# Substitutions in an antibody Fv against PYRAB06660

The target is UPF0166 protein PYRAB06660 from Pyrococcus abyssi: MVEVEHWNTLRLRIYIGENDRWEGKPLYKAIVEKLREMGIAGATVYRGIYGFGKKSRIHSSDVLRLSTDLPIVIEVVDRGHNIEKAVNVIKPMIKDGMITVEPTIVLWVGSKEEIKKFEEDAIAERR

Starting Fv, numbered sequentially along each chain: VH: EVQLVQSGAEVKKPGSSVKVSCKASGYTFTSSVIHWVRQAPGQGLEWIGEIAPRNDKANYNQKFKDRATLTVDKSTSTAYMELSSLRSEDTAVYYCARFDINNTDGNAFDIWGQGTLVTVSS VL: DIQMTQSPSSVSASVGDRVTITCKASQGISSEVAWYQQKPGKSPKLLIYAANNRASGVPSRFSDSGSGTDFTLTISSLQPEDFATYFCQQHSFLTATFGGGTKVEIK

Modelled complex:
Amino acid sequence: MVEVEHWNTLRLRIYIGENDRWEGKPLYKAIVEKLREMGIAGATVYRGIYGFGKKSRIHSSDVLRLSTDLPIVIEVVDRGHNIEKAVNVIKPMIKDGMITVEPTIVLWVGSKEEIKKFEEDAIAERR
Amino acid sequence: EVQLVQSGAEVKKPGSSVKVSCKASGYTFTSSVIHWVRQAPGQGLEWIGEIAPRNDKANYNQKFKDRATLTVDKSTSTAYMELSSLRSEDTAVYYCARFDINNTDGNAFDIWGQGTLVTVSS
Amino acid sequence: DIQMTQSPSSVSASVGDRVTITCKASQGISSEVAWYQQKPGKSPKLLIYAANNRASGVPSRFSDSGSGTDFTLTISSLQPEDFATYFCQQHSFLTATFGGGTKVEIK
């Protein structure tokens, strides 16, 4: 049986544009690579099919249509200390965008390998 | 040769302002966060704030948020810390320090400037 | 905000001694305490970060340990160049916090 435990977990969401760049590559790819290098448990990239942000307006005289620079959301659920480290590295990479952090409860983890990772991180967090 | 070089010592009167510069060289300025830390004579280190050159966003220690202003000039790879309404207790050595976002092992200040003594005397 | 309480404030020791310096965080943190050495009239120098990652050129006699809220810097065999003040530091979402410092003096 998988043991359910209330870990101190946070949900991180990073809101950027599809065409944002970091050192010549797409920013969303650079962020995912950085998160992986830091040992983050996992990250999911969502591409919005329609939307607008602070810089994008439907009737802007010099702005492309929203459908050509789609919103990107990168989501991570991990232990709080891992999210804190990640934000400190990711925040300075973003010119325009938004980062949100919110508490969450990981109710169930289906693989023994993922359970061990969360358990190891819980021990490190308690140090 | 990664380094941070700061402007020279300053003597100021109470109520005035000081602006300390910190010029970075030997690395990609936008791959870092510049932190400002001060040390009063005989005292410990006190964090003032940070600024990210890529986005010009600053975060401040609440103690300083009303008096400190952090800025950067990306064209010269230079960070600035301005402290206003100076008092005698602001007498300290002011340091800039780098957090390298390419070091994914931890959050530490690996390169420090030489320090700038600011003396506030009545 | 996380407060870092460092002890002792000073220690007198001889060359060759083992010196232990502690930092206590006001709430649990990862192994992300950094340690700095500062000699009189000089800027701080990074020694150790992220659980025993020594900065370039730092001798192996420097190590750290700890978990949760309690962190320790150890100098296994004190050398003449190690007489300095040592600071611990943590870096949260929005702030960095230093311990009060520990001065290591010749006995």

Nothing is measured in a lab: the structures are computed, and each effect is judged by how a predictive model rates the interface.

1. What do VH N55L + VH N102Y + VL S92H do? Result: Predicted binding is far weaker, with no reliable pose. Originally, VH N55 in CDR-H2 hydrogen-bonds to the backbone of target K91 and I94, VH N102 in CDR-H3 bonds to target K34, and VL S92 in CDR-L3 makes little contact. Leucine's side chain cannot hydrogen-bond, a possible cost, but no substitution is isolated.

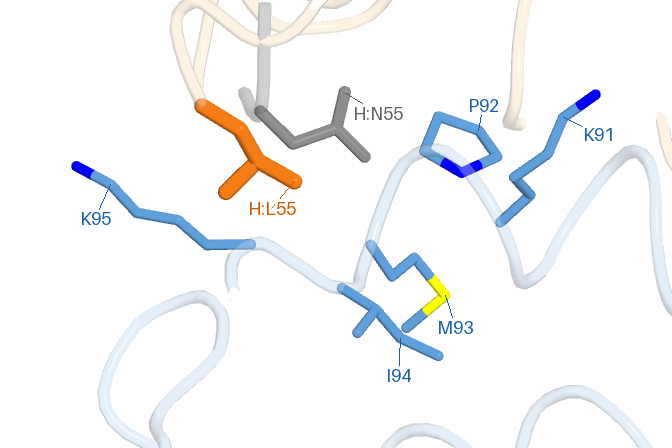
VH N55L beside target K91 to K95, with the old side chain gray, the new one orange and target residues blue. Throughout, dashed lines are the polar contacts of just the one model drawn; the description keeps to bonds found in a majority of the models.

2. How do VH S31E + VH E50D compare with the start? Result: The design ranks worse. In CDR-H2, the shorter aspartate loses VH E50's salt bridge to target K91. In CDR-H1, VH E31 meets target W22 but brings its negative charge near target E23. Either change could hurt.

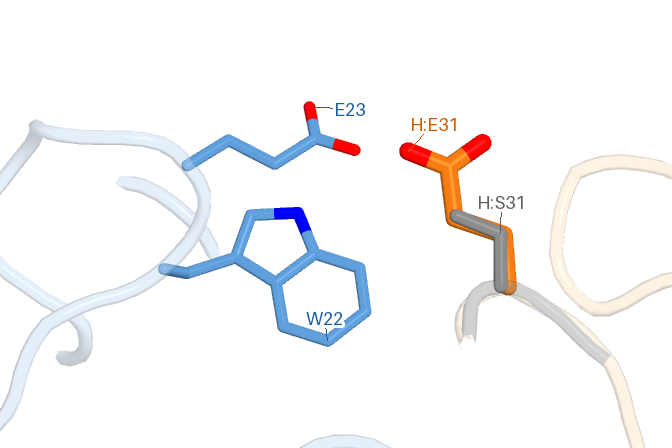
VH S31E with target W22 and E23.

3. What about VH V33R + VH N107Q? Result: The modelled interaction gets much weaker, and the Fv cannot be placed reliably. VH V33 in CDR-H1 originally rests on target P92, and VH N107 in CDR-H3 on target N88. A long, charged arginine may fit that small nonpolar proline contact poorly.

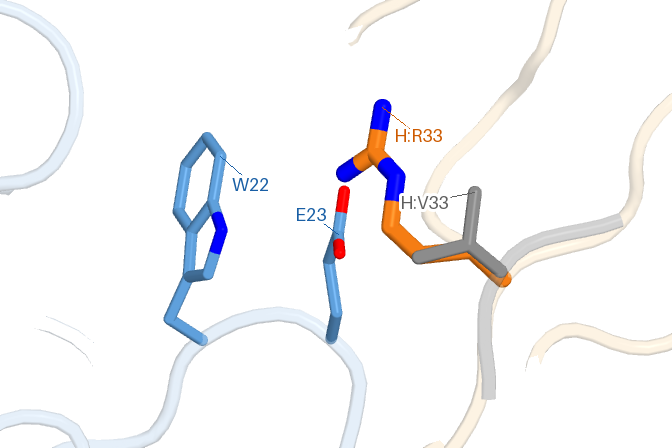
VH V33R with target W22 and E23, the old binder overlaid on the new pose.

4. What follows from VH N55V + VH I101E + VH N107Q? Result: The design ranks far worse, and its pose is uncertain. VH I101 in CDR-H3 normally covers target W22 and P92, where burying a charge is probably costly. Valine also removes the hydrogen-bonding amide of VH N55.

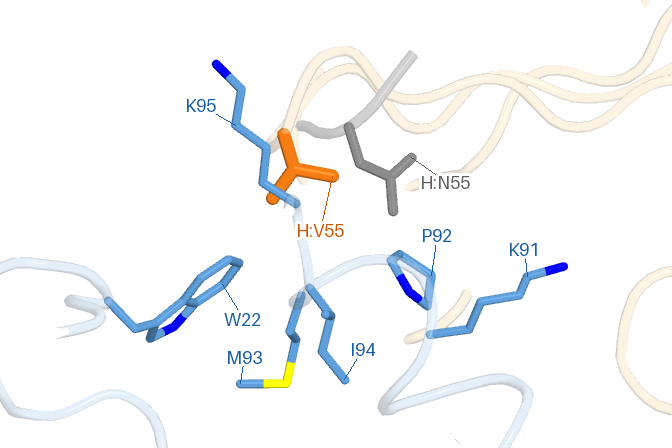
VH N55V with target W22 and K91 to K95.

5. What does VL F93L do alone? Result: It is predicted to destabilize the complex. This CDR-L3 phenylalanine lies against target I83, E84, V87 and V101. Leucine no longer reaches target I83 or V101 and loses a backbone hydrogen bond to target E84, suggesting that this largely hydrophobic patch needs the larger ring.

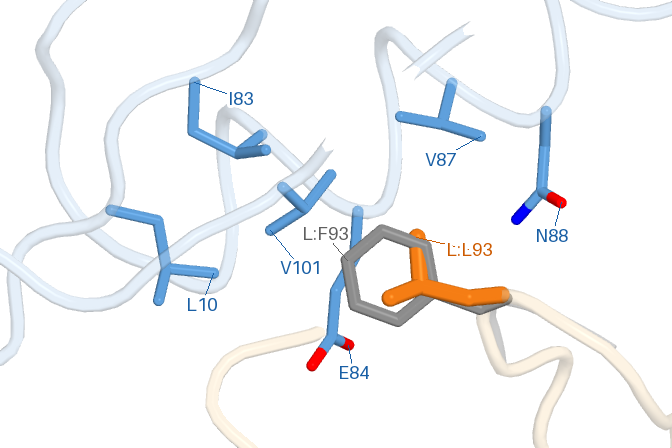
VL F93L with target L10, I83, E84, V87 and V101.

6. How does VL S92N fare? Result: Predicted binding is about the same. Serine only grazes target E84 and N88, whereas asparagine bonds to target N88 through its backbone. That brings no net gain, and the start remains the best design so far.

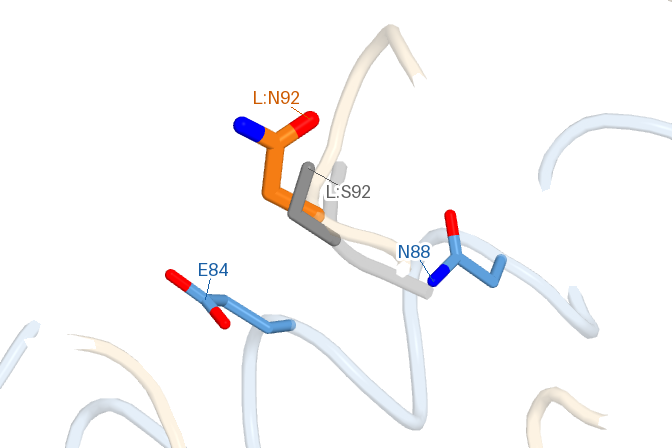
VL S92N with target E84 and N88.

7. What comes of VH N102Y + VH T104L + VL H91L? Result: The ranking hardly moves, so none is kept. In CDR-H3, VH Y102 hydrogen-bonds to target E23 instead of K34, and VH L104 extends threonine's contact with target M38 to K34, E37 and V89. In CDR-L3, VL L91 turns a glancing contact with target N88 into packing and a backbone bond. VL F93 loses its backbone bond to target K91, perhaps offsetting these gains.

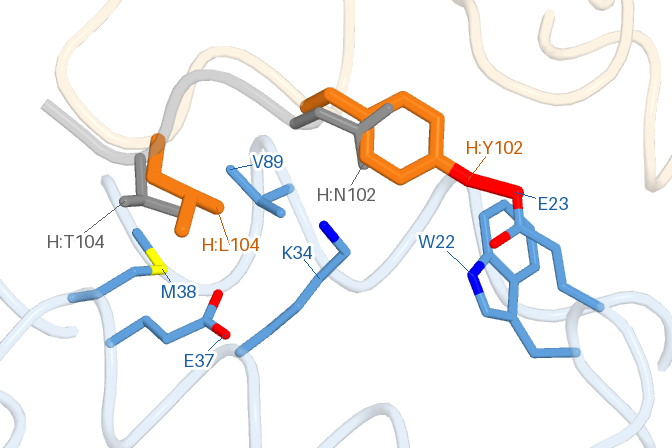
VH T104L + VH N102Y with target E23, K34, E37, M38 and V89.

8. What is the effect of VL S92G? Result: The design is predicted to bind slightly better and becomes the best design so far. Glycine replaces serine's faint contact with a backbone hydrogen bond to target N88. Asparagine makes that bond without benefit, so glycine's small size or flexibility may be what helps.

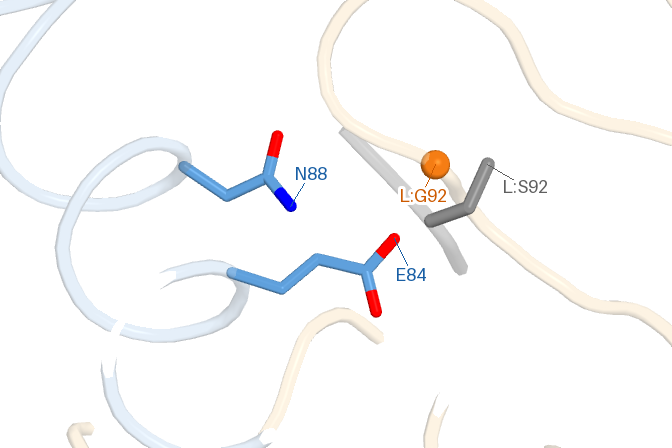
VL S92G with target E84 and N88.

9. On that background, what do VH E50D + VH I101Y do? Result: Predicted binding is far weaker, without a dependable pose. As in step 2, aspartate may fall short of target K91. Tyrosine may also be too bulky for isoleucine's place against target W22 and P92.

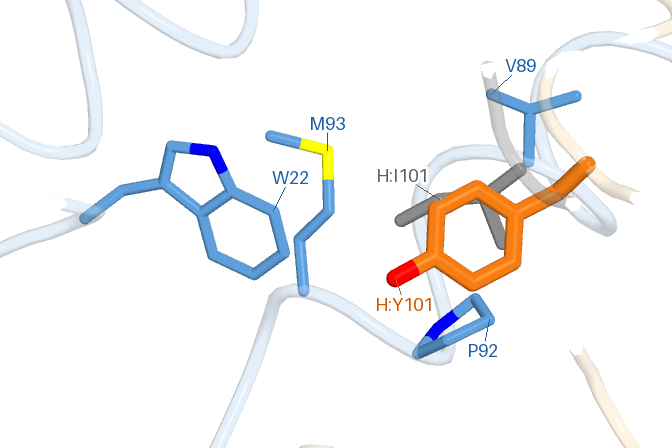
VH I101Y with target W22, V89, P92 and M93.

10. How do VH S31R + VH N55S + VH D105E fare? Result: The modelled interaction is essentially unchanged, and none is kept. From marginal contacts, VH R31 gains a salt bridge to target E23, and VH E105 in CDR-H3 a backbone bond to target K85. VH S55 gives up asparagine's bonds to target K91 and I94, so gains and losses may cancel.

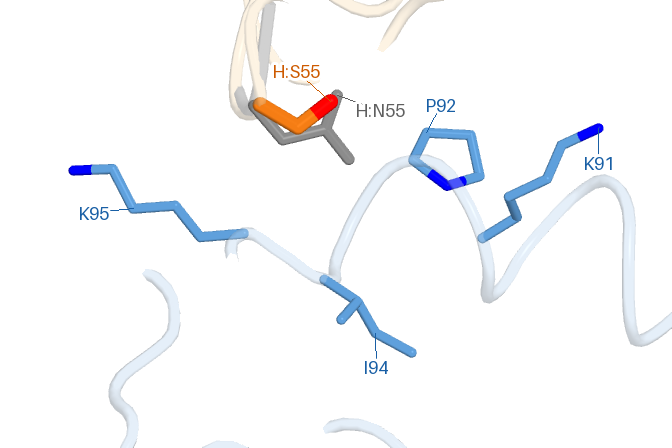
VH N55S with target K91, P92, I94 and K95.

11. What happens with VH K57S + VL H91Q? Result: The design ranks worse. VH K57 in CDR-H2 only brushes target K95; serine instead bonds to target K91, while VH E50's salt bridge to that lysine disappears. VL Q91 contacts target N88 without the hydrogen bond that histidine makes in the best design so far. Either loss could matter.

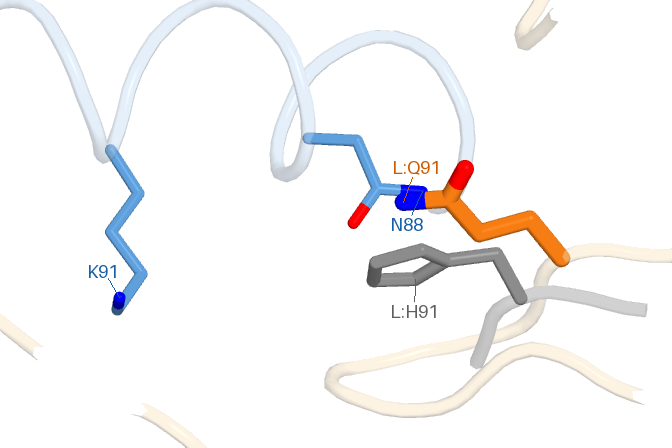
VL H91Q with target N88 and K91.

12. What about VH N55R + VH N102E + VH N107S? Result: Together they are predicted to destabilize the complex. VH R55 lies against target K91, P92 and I94 without asparagine's hydrogen bonds. VH E102 turns the bond to target K34 into a salt bridge but approaches the like-charged target E23. These costs may outweigh VH S107's new hydrogen bond to target N88.

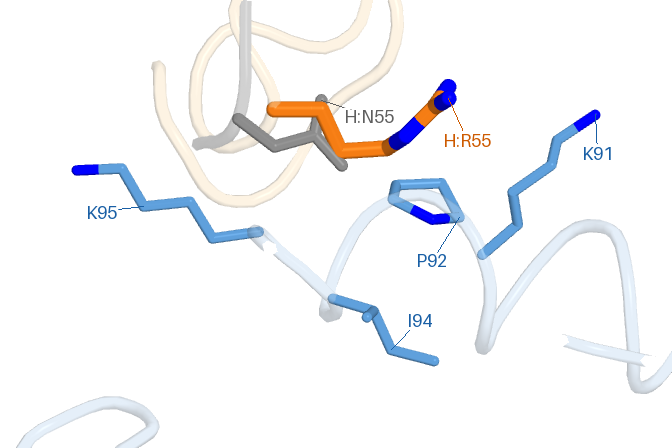
VH N55R with target K91, P92, I94 and K95.

13. What do VL S30H + VL A51W + VL N52E change? Result: Predicted binding stays about level, and none is kept. In CDR-L1, VL H30 still touches target H81 but hydrogen-bonds to target N8 rather than E84. In the previously unengaged CDR-L2 positions, VL W51 reaches target A124 and R127, while VL E52 finds no lasting partner. Loss of VL E32's salt bridge to target K85 may offset the additions.

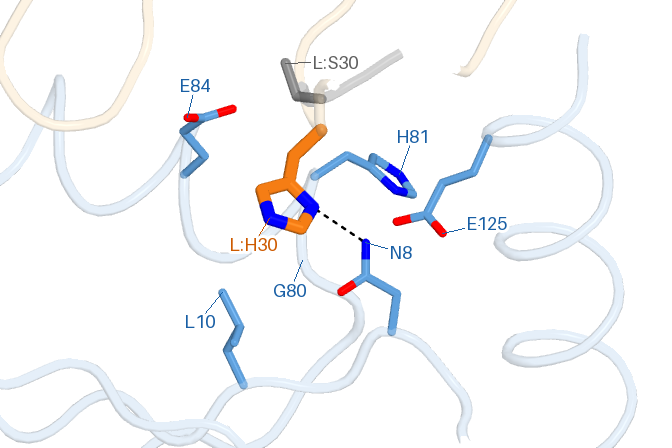
VL S30H with target N8, G80, H81 and E84.

14. How do VH K57R + VL I29S fare? Result: The modelled interaction gets slightly stronger, and both are carried forward. VH R57, like lysine, only skims target K95, and VL S29 in CDR-L1 gains a faint contact with target E84. Framework VL S67 gains contacts with target R127, but the substituted residues' own contacts do not explain the outcome.

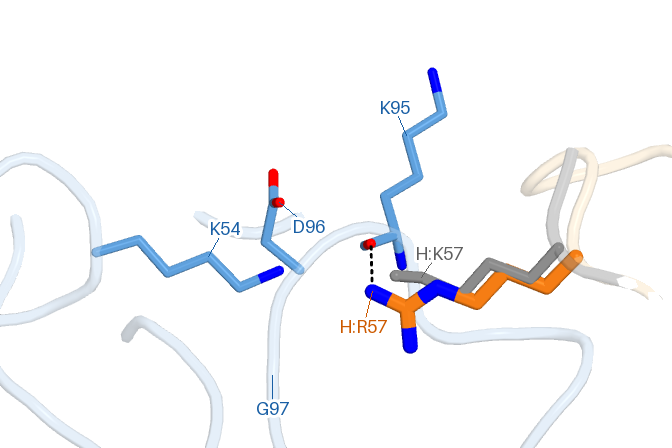
VH K57R with target K54, K95, D96 and G97.

15. What follows from VH T30M + VH R54I? Result: The design is predicted to bind worse. VH R54 in CDR-H2 bonds to the backbone of target R21 and lies along target W22, M93 and K95. Isoleucine loses that bond and shifts to target P92, I94 and K95, while VH N55 loses its bond to target K91. This seems the likelier cause, since VH position 30 in CDR-H1 stays peripheral.

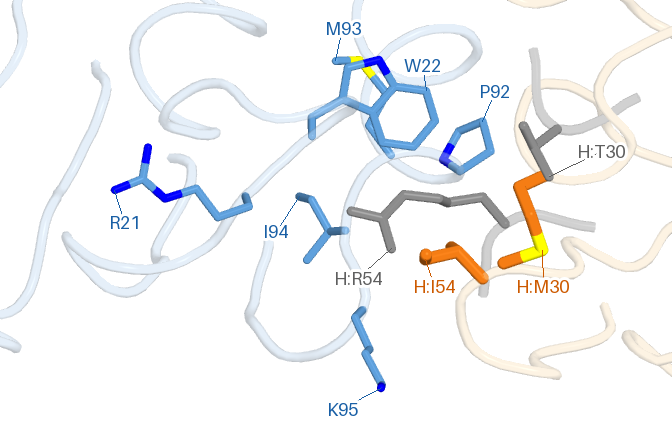
VH R54I + VH T30M with target R21, W22 and P92 to K95.

16. What comes of VH V33L + VL E32Q? Result: Predicted binding is weaker. VH L33 adds target K91 to valine's contact with P92, possibly crowding the site. Neutral VL Q32 in CDR-L1 loses the salt bridge to target K85. That bridge also disappears in steps 10 and 13 without a net penalty, so it may not be the whole explanation.

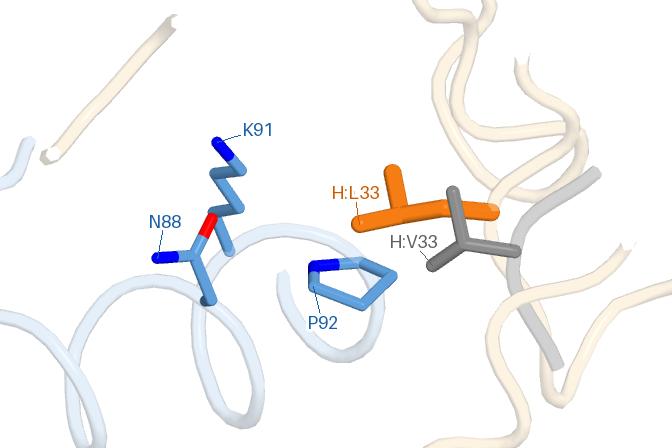
VH V33L with target N88, K91 and P92.

17. What do VH R54Y + VL S30N + VL H91L do? Result: The design ranks better, and all three are kept. VH Y54 preserves arginine's bond to the target R21 backbone and its contacts with target W22, M93 and K95, a surface that may suit an uncharged ring better. VL L91 sits more closely on target N88 than histidine does, while VL N30 withdraws from target H81 and E125. No substitution can take sole credit.

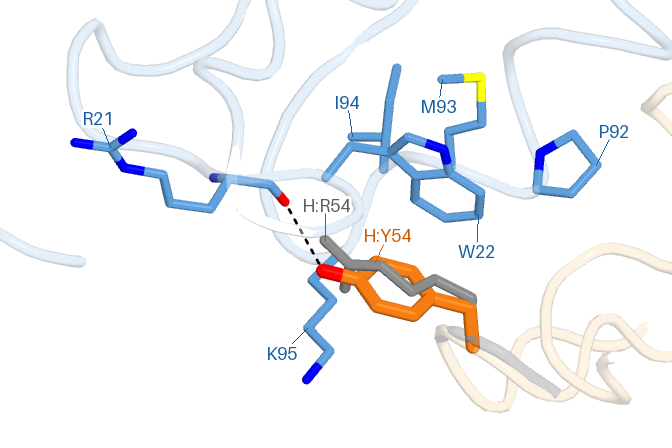
VH R54Y with target R21, W22 and P92 to K95.

The best design overall carries VH R54Y + VH K57R + VL I29S + VL S30N + VL H91L + VL S92G. It ranks far better than the start, and its interface is confidently predicted.

Final sequence: VH: EVQLVQSGAEVKKPGSSVKVSCKASGYTFTSSVIHWVRQAPGQGLEWIGEIAPYNDRANYNQKFKDRATLTVDKSTSTAYMELSSLRSEDTAVYYCARFDINNTDGNAFDIWGQGTLVTVSS VL: DIQMTQSPSSVSASVGDRVTITCKASQGSNSEVAWYQQKPGKSPKLLIYAANNRASGVPSRFSDSGSGTDFTLTISSLQPEDFATYFCQQLGFLTATFGGGTKVEIK

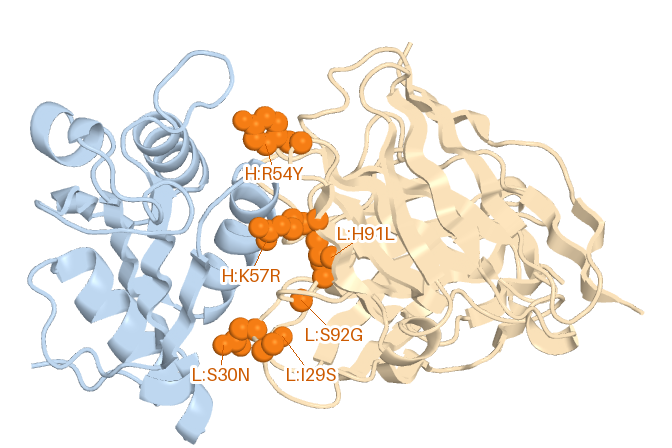
The final complex, with the target pale blue, the binder pale orange and side chains that differ from the start as orange spheres.

What does this target want from a binder? The predictions favor nonpolar cover on two patches. One takes an aromatic ring, VL F93, against target L10, I83, V87 and V101. The other, around target W22, P92 and M93, takes compact VH V33 and VH I101, plus a large residue that both packs and hydrogen-bonds, such as VH Y54. Beside target N88, they favor glycine at VL 92 and accommodate leucine at VL 91.

Among polar contacts, the predictions favor keeping VH E50, an acid long enough to reach target K91, and the VH N55 amide against the target backbone. Support for VL E32 pairing with target K85 is less clear. They disfavor shrinking VL F93 to leucine. Judging only from combined substitutions, they also argue against enlarging VH V33, shortening VH E50, placing aliphatic residues at VH 54 or 55, and adding charge or bulk at VH 101. Extra contacts around the edges do not reliably strengthen predicted binding.